Scientist: What is the target, and where is the site?

Colleague: It is an anti-sigma factor antagonist from Eubacteriales. An 87-residue minibinder is modelled against a patch of its helices and adjoining loops. Structures and effects on binding are all computed, not measured.

Scientist: The target sequence is MLELQTIVKGTDRMIELIGELDIATVDKFKTSVEEARQGATALILNMEKLSFVDSTGVGGLLNVIKSLKNDNIDVKIRNLSAEVYEVFDLLGLPMLLGREVFEQRE

The binder starts as SVRRLVRAVFPFPDEEVLERLVEIAERNEDKAEELRRRIGRAYVLAYGLPEEERKRVLIERLEEYIEEEENEEMKRMARIIKEDLEQ

What about R4M, R41Y and Y47E? Binder Arg4 grazes target Phe52, Arg41 hydrogen-bonds to target Leu90's backbone, and Tyr47 lies across target Gly59 and Gly60, bonding to Lys30.

Colleague: They are expected to reduce affinity sharply, and no reliable pose emerges. Glutamate probably cannot replace the ring's broad packing, though all three edits are suspects.

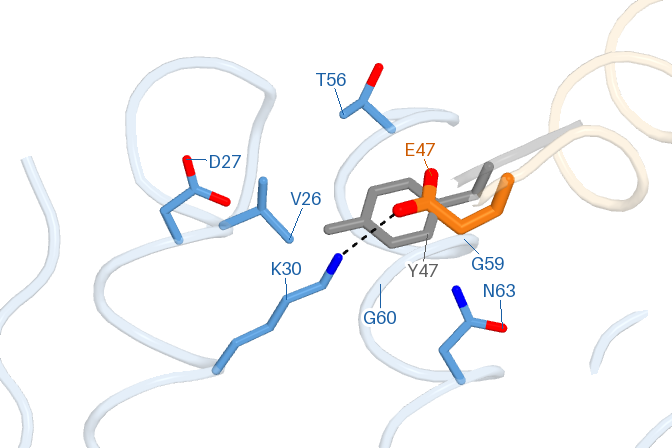
Y47E near target Lys30, Gly59 and Gly60, with the old side chain gray, the new orange and target residues blue. Only one of the repeated predictions is pictured each time, with dashes for its possible hydrogen bonds; the description keeps to bonds found in a majority of the models.

Scientist: And R37Q, Y43K, L45V and Y47F? The old residues meet target Leu90, Ser55, Leu62 (faintly) and Lys30, respectively.

Colleague: The predicted effect is strongly negative, with placement uncertain. Phenylalanine lacks the hydroxyl for bonding to target Lys30, which may contribute.

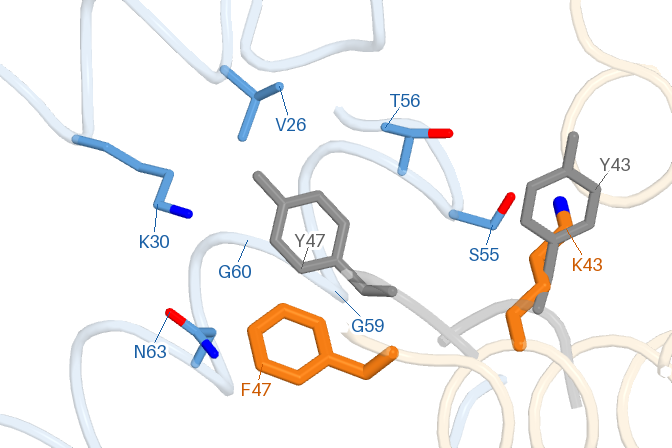
Y47F and Y43K overlaid on the earlier pose, near target Lys30 and Ser55.

Scientist: Next come R4K, A8S, V9S and Y43P. Binder Arg4 brushes target Phe52, while Ala8, Val9 and Tyr43 all meet target Ser55.

Colleague: Expect a much weaker binder, without a dependable pose. Proline may disrupt the binder's third helix.

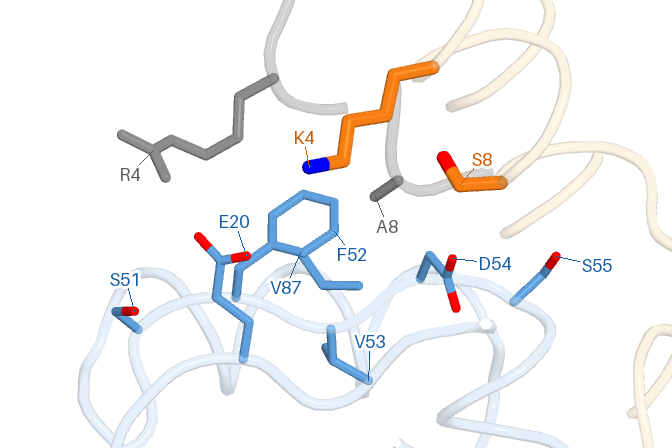
A8S and R4K near target Phe52, Ser55 and Val87.

Scientist: What of R7F and F12A? Binder Arg7 rests against target Phe52, and Phe12 has no lasting contact.

Colleague: A large affinity loss is predicted, and the pose is unresolved. An aromatic neighbour for target Phe52 sounds plausible, but the contacts offer no explanation.

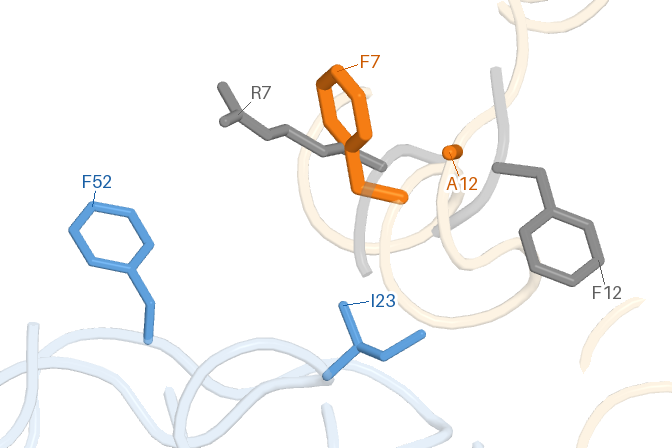
R7F and F12A near target Ile23 and Phe52.

Scientist: How about R36L, R41Q and L49M? Binder Arg36 skims target Leu90, Arg41 bonds to that residue's backbone and touches target Leu91, and Leu49 has no steady partner.

Colleague: These are expected to enhance affinity, and become the working design. Gln41 keeps both contacts, so an uncharged donor seems sufficient. Binder Leu5, Pro11 and Phe12 gain packing on target Leu90, Asp54 and Ile23, respectively. The binder may settle better, but no single edit earns the credit.

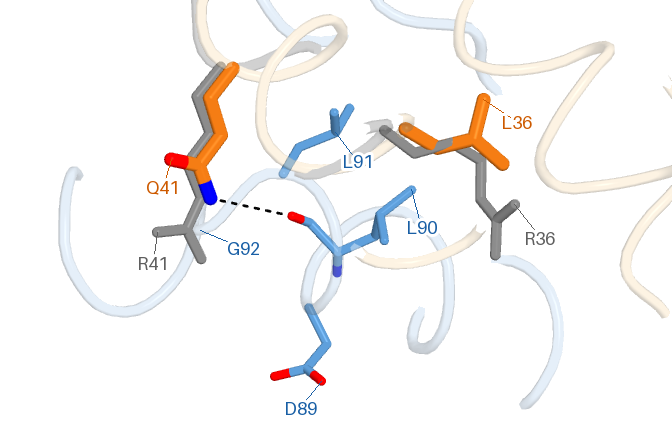
R41Q and R36L near target Leu90 and Leu91.

Scientist: Then R4N, R7M, A8R and F12V? The old residues touch target Glu83, Phe52, Val87 and Ile23, respectively, and binder Ala8 shares a backbone hydrogen bond with target Ser55.

Colleague: The predicted effect is heavily negative. Binder Arg8 forms a salt bridge with target Glu83, and Asn4 adds hydrogen bonds, but the Ser55 bond disappears and packing at positions 7 and 12 fades. The new polar contacts apparently cannot compensate.

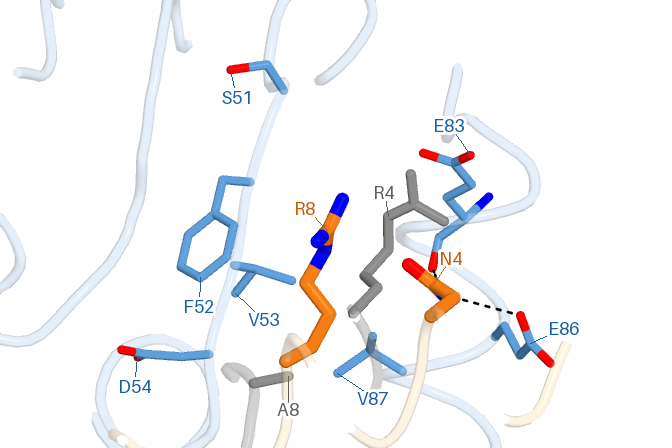
A8R and R4N near target Phe52, Glu83 and Glu86.

Scientist: Consider P11M, G40A and Q41N. Binder Pro11 touches target Asp54, Gly40 grazes target Ser55 and Leu91, and Gln41 bonds to target Leu90.

Colleague: This variant is expected to bind far more weakly, with no trustworthy pose. Asparagine may be too short for that bond, or alanine may crowd the interface.

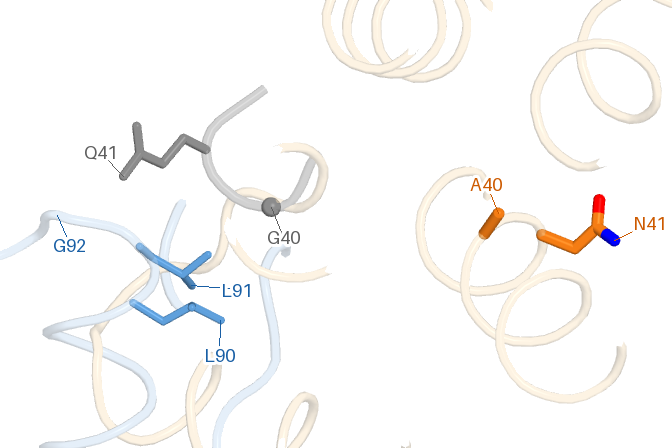
Q41N and G40A overlaid on the earlier pose, near target Leu90 and Leu91.

Scientist: What about V2I, Y43D, E70K and M74Q? Only binder Tyr43 has a steady contact, against target Ser55.

Colleague: A stronger binder is expected, so all four join the working design. Asp43 adds a hydrogen bond to target Ser55, whose hydroxyl suits a carboxylate. That may explain the gain, though binder Leu5 also reaches target Val87. Binder Glu33 now sits near the like-charged target Glu86.

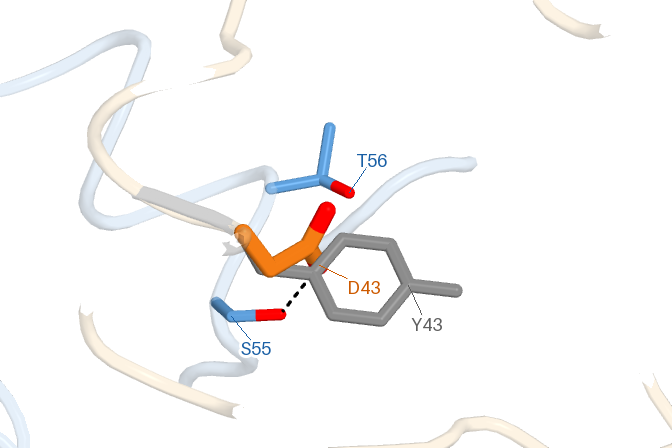
Y43D near target Ser55 and Thr56.

Scientist: And R7N, A8I, P11R and R54P? Binder Arg7 meets target Phe52, Ala8 meets target Ser55 and Val87, Pro11 skims target Ile23 and Asp54, and Arg54 has no steady partner.

Colleague: Predicted affinity falls steeply, and placement is unclear. Isoleucine may crowd position 8, while proline could break the binder's fourth helix.

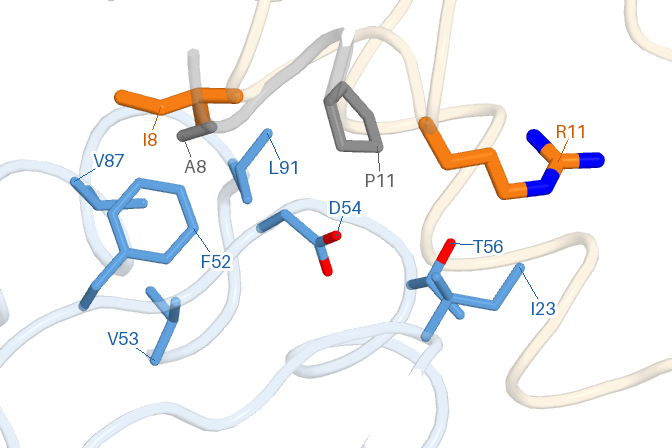
A8I and P11R near target Ile23, Asp54 and Val87.

Scientist: What do V57I and E69T do? Neither binder residue consistently touches the target.

Colleague: The predicted effect is about neutral. The replacements also lack steady contacts, which probably explains it. Neither is kept.

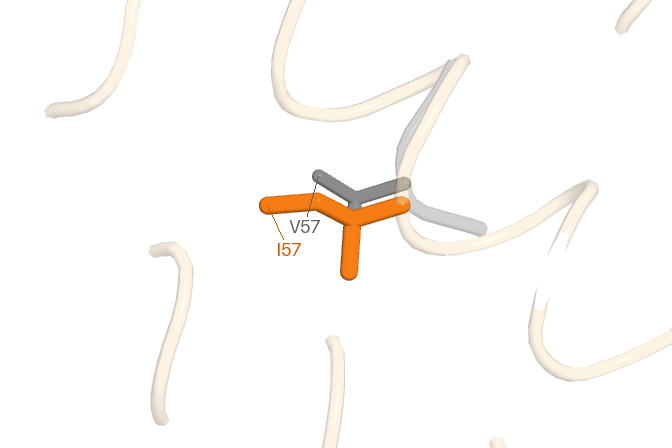
V57I, with no target residue close enough to draw.

Scientist: Now R7I, L36Y and R54Y? Binder Arg7 leans on target Phe52, Leu36 brushes target Leu90, and Arg54 has no lasting contact.

Colleague: They are expected to reduce affinity greatly, leaving the pose in doubt. Binder Arg7's long side chain may be hard to replace, but that edit is not isolated.

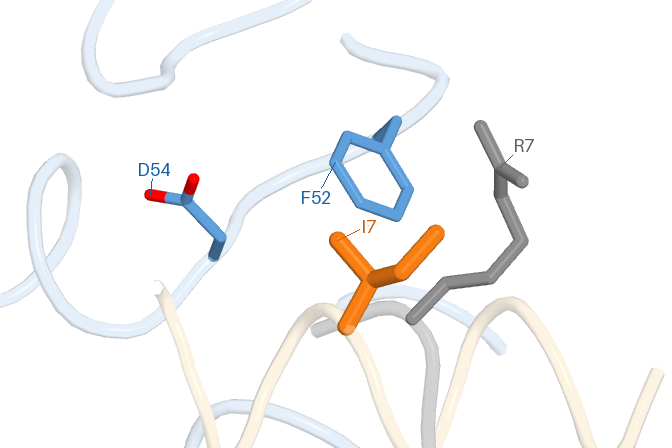
R7I near target Phe52 and Asp54.

Scientist: How do P11I and F12G fare? Binder Pro11 only grazes target Ile23 and Asp54, and Phe12 no longer holds a contact.

Colleague: The predicted effect is positive, and both enter the working design. Ile11 packs against both target residues, plausibly because its branched side chain reaches further. Gly12 has no steady contact but might help the loop adjust.

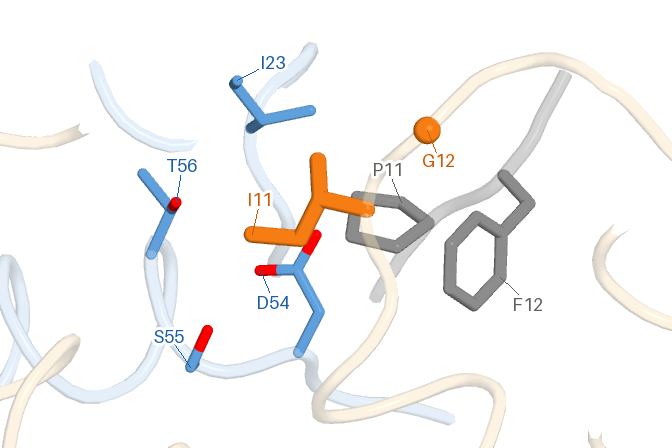
P11I and F12G near target Ile23 and Asp54.

Scientist: Then I11K and D43Y? Binder Ile11 supplies that packing, and Asp43 bonds to target Ser55.

Colleague: The result is expected to be a weaker binder. Lys11 gains a salt bridge with target Asp54 and hydrogen bonds to Ser55 and Thr56, but loses Ile23. Binder Tyr43 keeps its packing without the hydrogen bond. Those losses seem to outweigh the gains.

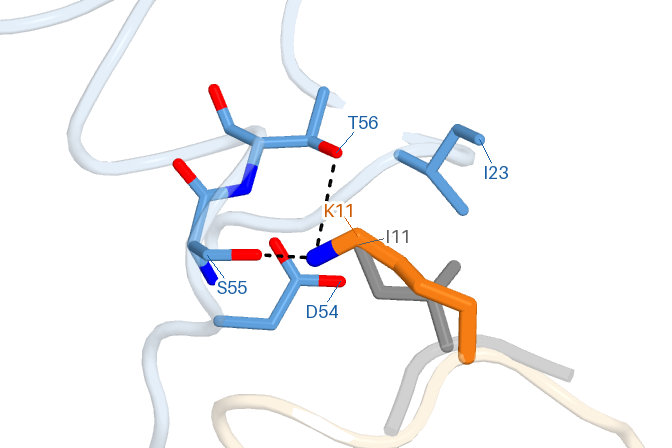
I11K near target Ile23, Asp54, Ser55 and Thr56.

Scientist: What about L5P and R37M? Binder Leu5 covers target Glu86, Val87 and Leu90, while Arg37 bonds to the backbone of target Asp89 and Leu90.

Colleague: The predicted effect is severely negative, with no credible pose. Proline probably distorts the binder's first helix, and methionine's side chain cannot donate those bonds.

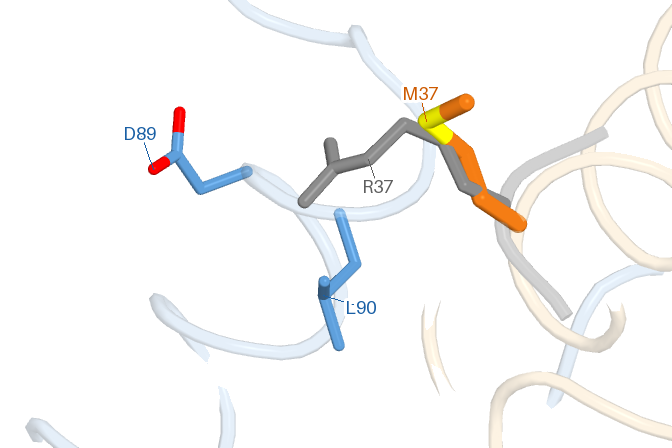
R37M near target Asp89 and Leu90.

Scientist: And R4M, R7K and L36F? Binder Arg4 bonds to target Ser51's backbone, Arg7 touches target Phe52, and Leu36 skims target Leu90.

Colleague: Expect a far weaker binder. Met4 and Phe36 pack more extensively, and Lys7 keeps its contact. However, the bond to target Ser51 vanishes, as do binder Arg37's two backbone bonds. Extra hydrophobic contact seems a poor trade for them.

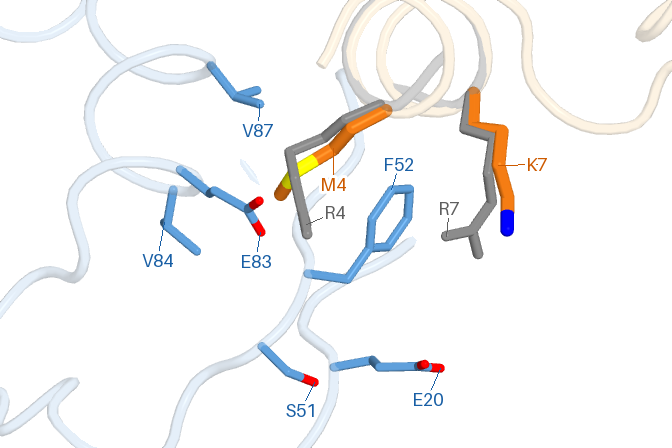
R4M and R7K near target Ser51, Phe52 and Val87.

Scientist: Consider A8S, L36T, G40I and Y47R. Binder Ala8 meets target Ser55 and Val87, Leu36 and Gly40 brush target Leu90 and Leu91 respectively, and Tyr47 spans target Gly59 and Gly60.

Colleague: These are expected to reduce affinity substantially, and no convincing pose appears. Isoleucine may not fit at position 40, and arginine may be repelled by target Lys30.

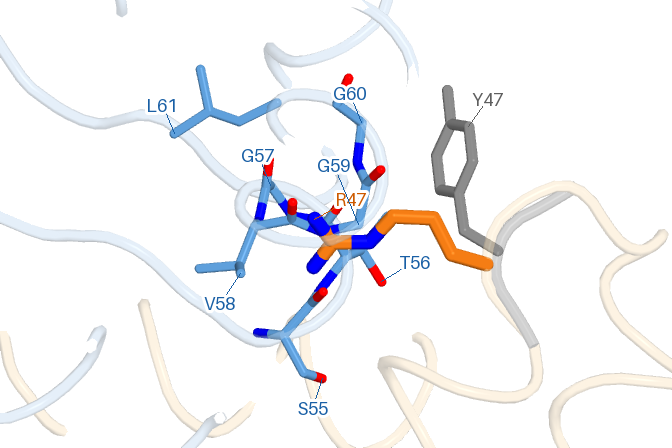
Y47R overlaid on the earlier pose, near target Thr56, Gly59 and Gly60.

Scientist: What of R4L, G40D, D43K and Y47E? Binder Arg4, Asp43 and Tyr47 bond to target Ser51, Ser55 and Lys30, respectively, and Gly40 skims target Leu91.

Colleague: A much weaker binder is predicted, with uncertain placement. Several hydrogen bonds are at risk, and aspartate may put a charge against that leucine.

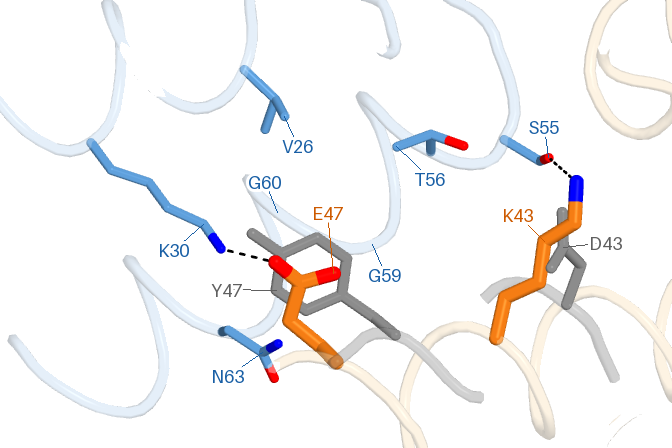
Y47E and D43K near target Lys30, Ser55 and Asn63.

Scientist: Which design comes out best?

Colleague: The one carrying V2I, P11I, F12G, R36L, R41Q, Y43D, L49M, E70K and M74Q. It has a confidently modelled interface and is expected to bind far more strongly than the start.

Its sequence is SIRRLVRAVFIGPDEEVLERLVEIAERNEDKAEELLRRIGQADVLAYGMPEEERKRVLIERLEEYIEEEKNEEQKRMARIIKEDLEQ

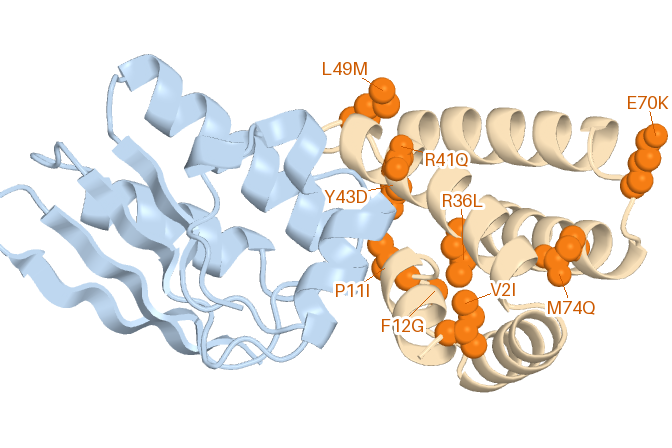
The final complex, with the target pale blue, the binder pale orange and changed side chains as orange spheres.

Scientist: So what does this target want?

Colleague: The predictions favor hydrophobic packing held in place by hydrogen bonds. Binder Leu5, Ile11 and Val44 cover target Val87, Ile23 and Leu91, respectively. Binder Arg4, Arg37 and Gln41 offer long donors to the target backbone at Ser51, Asp89 and Leu90. Target Ser55 pairs with the backbone of the binder's small Ala8 and with Asp43. Binder Arg7 rests on target Phe52, and Tyr47 lays its ring over target Gly59 and Gly60 while bonding to Lys30.

They disfavor prolines within helices, larger residues at binder positions 8 and 40, replacing Arg7 or Tyr47, and giving up established contacts for salt bridges. Because the edits come in groups, each of these preferences remains an inference.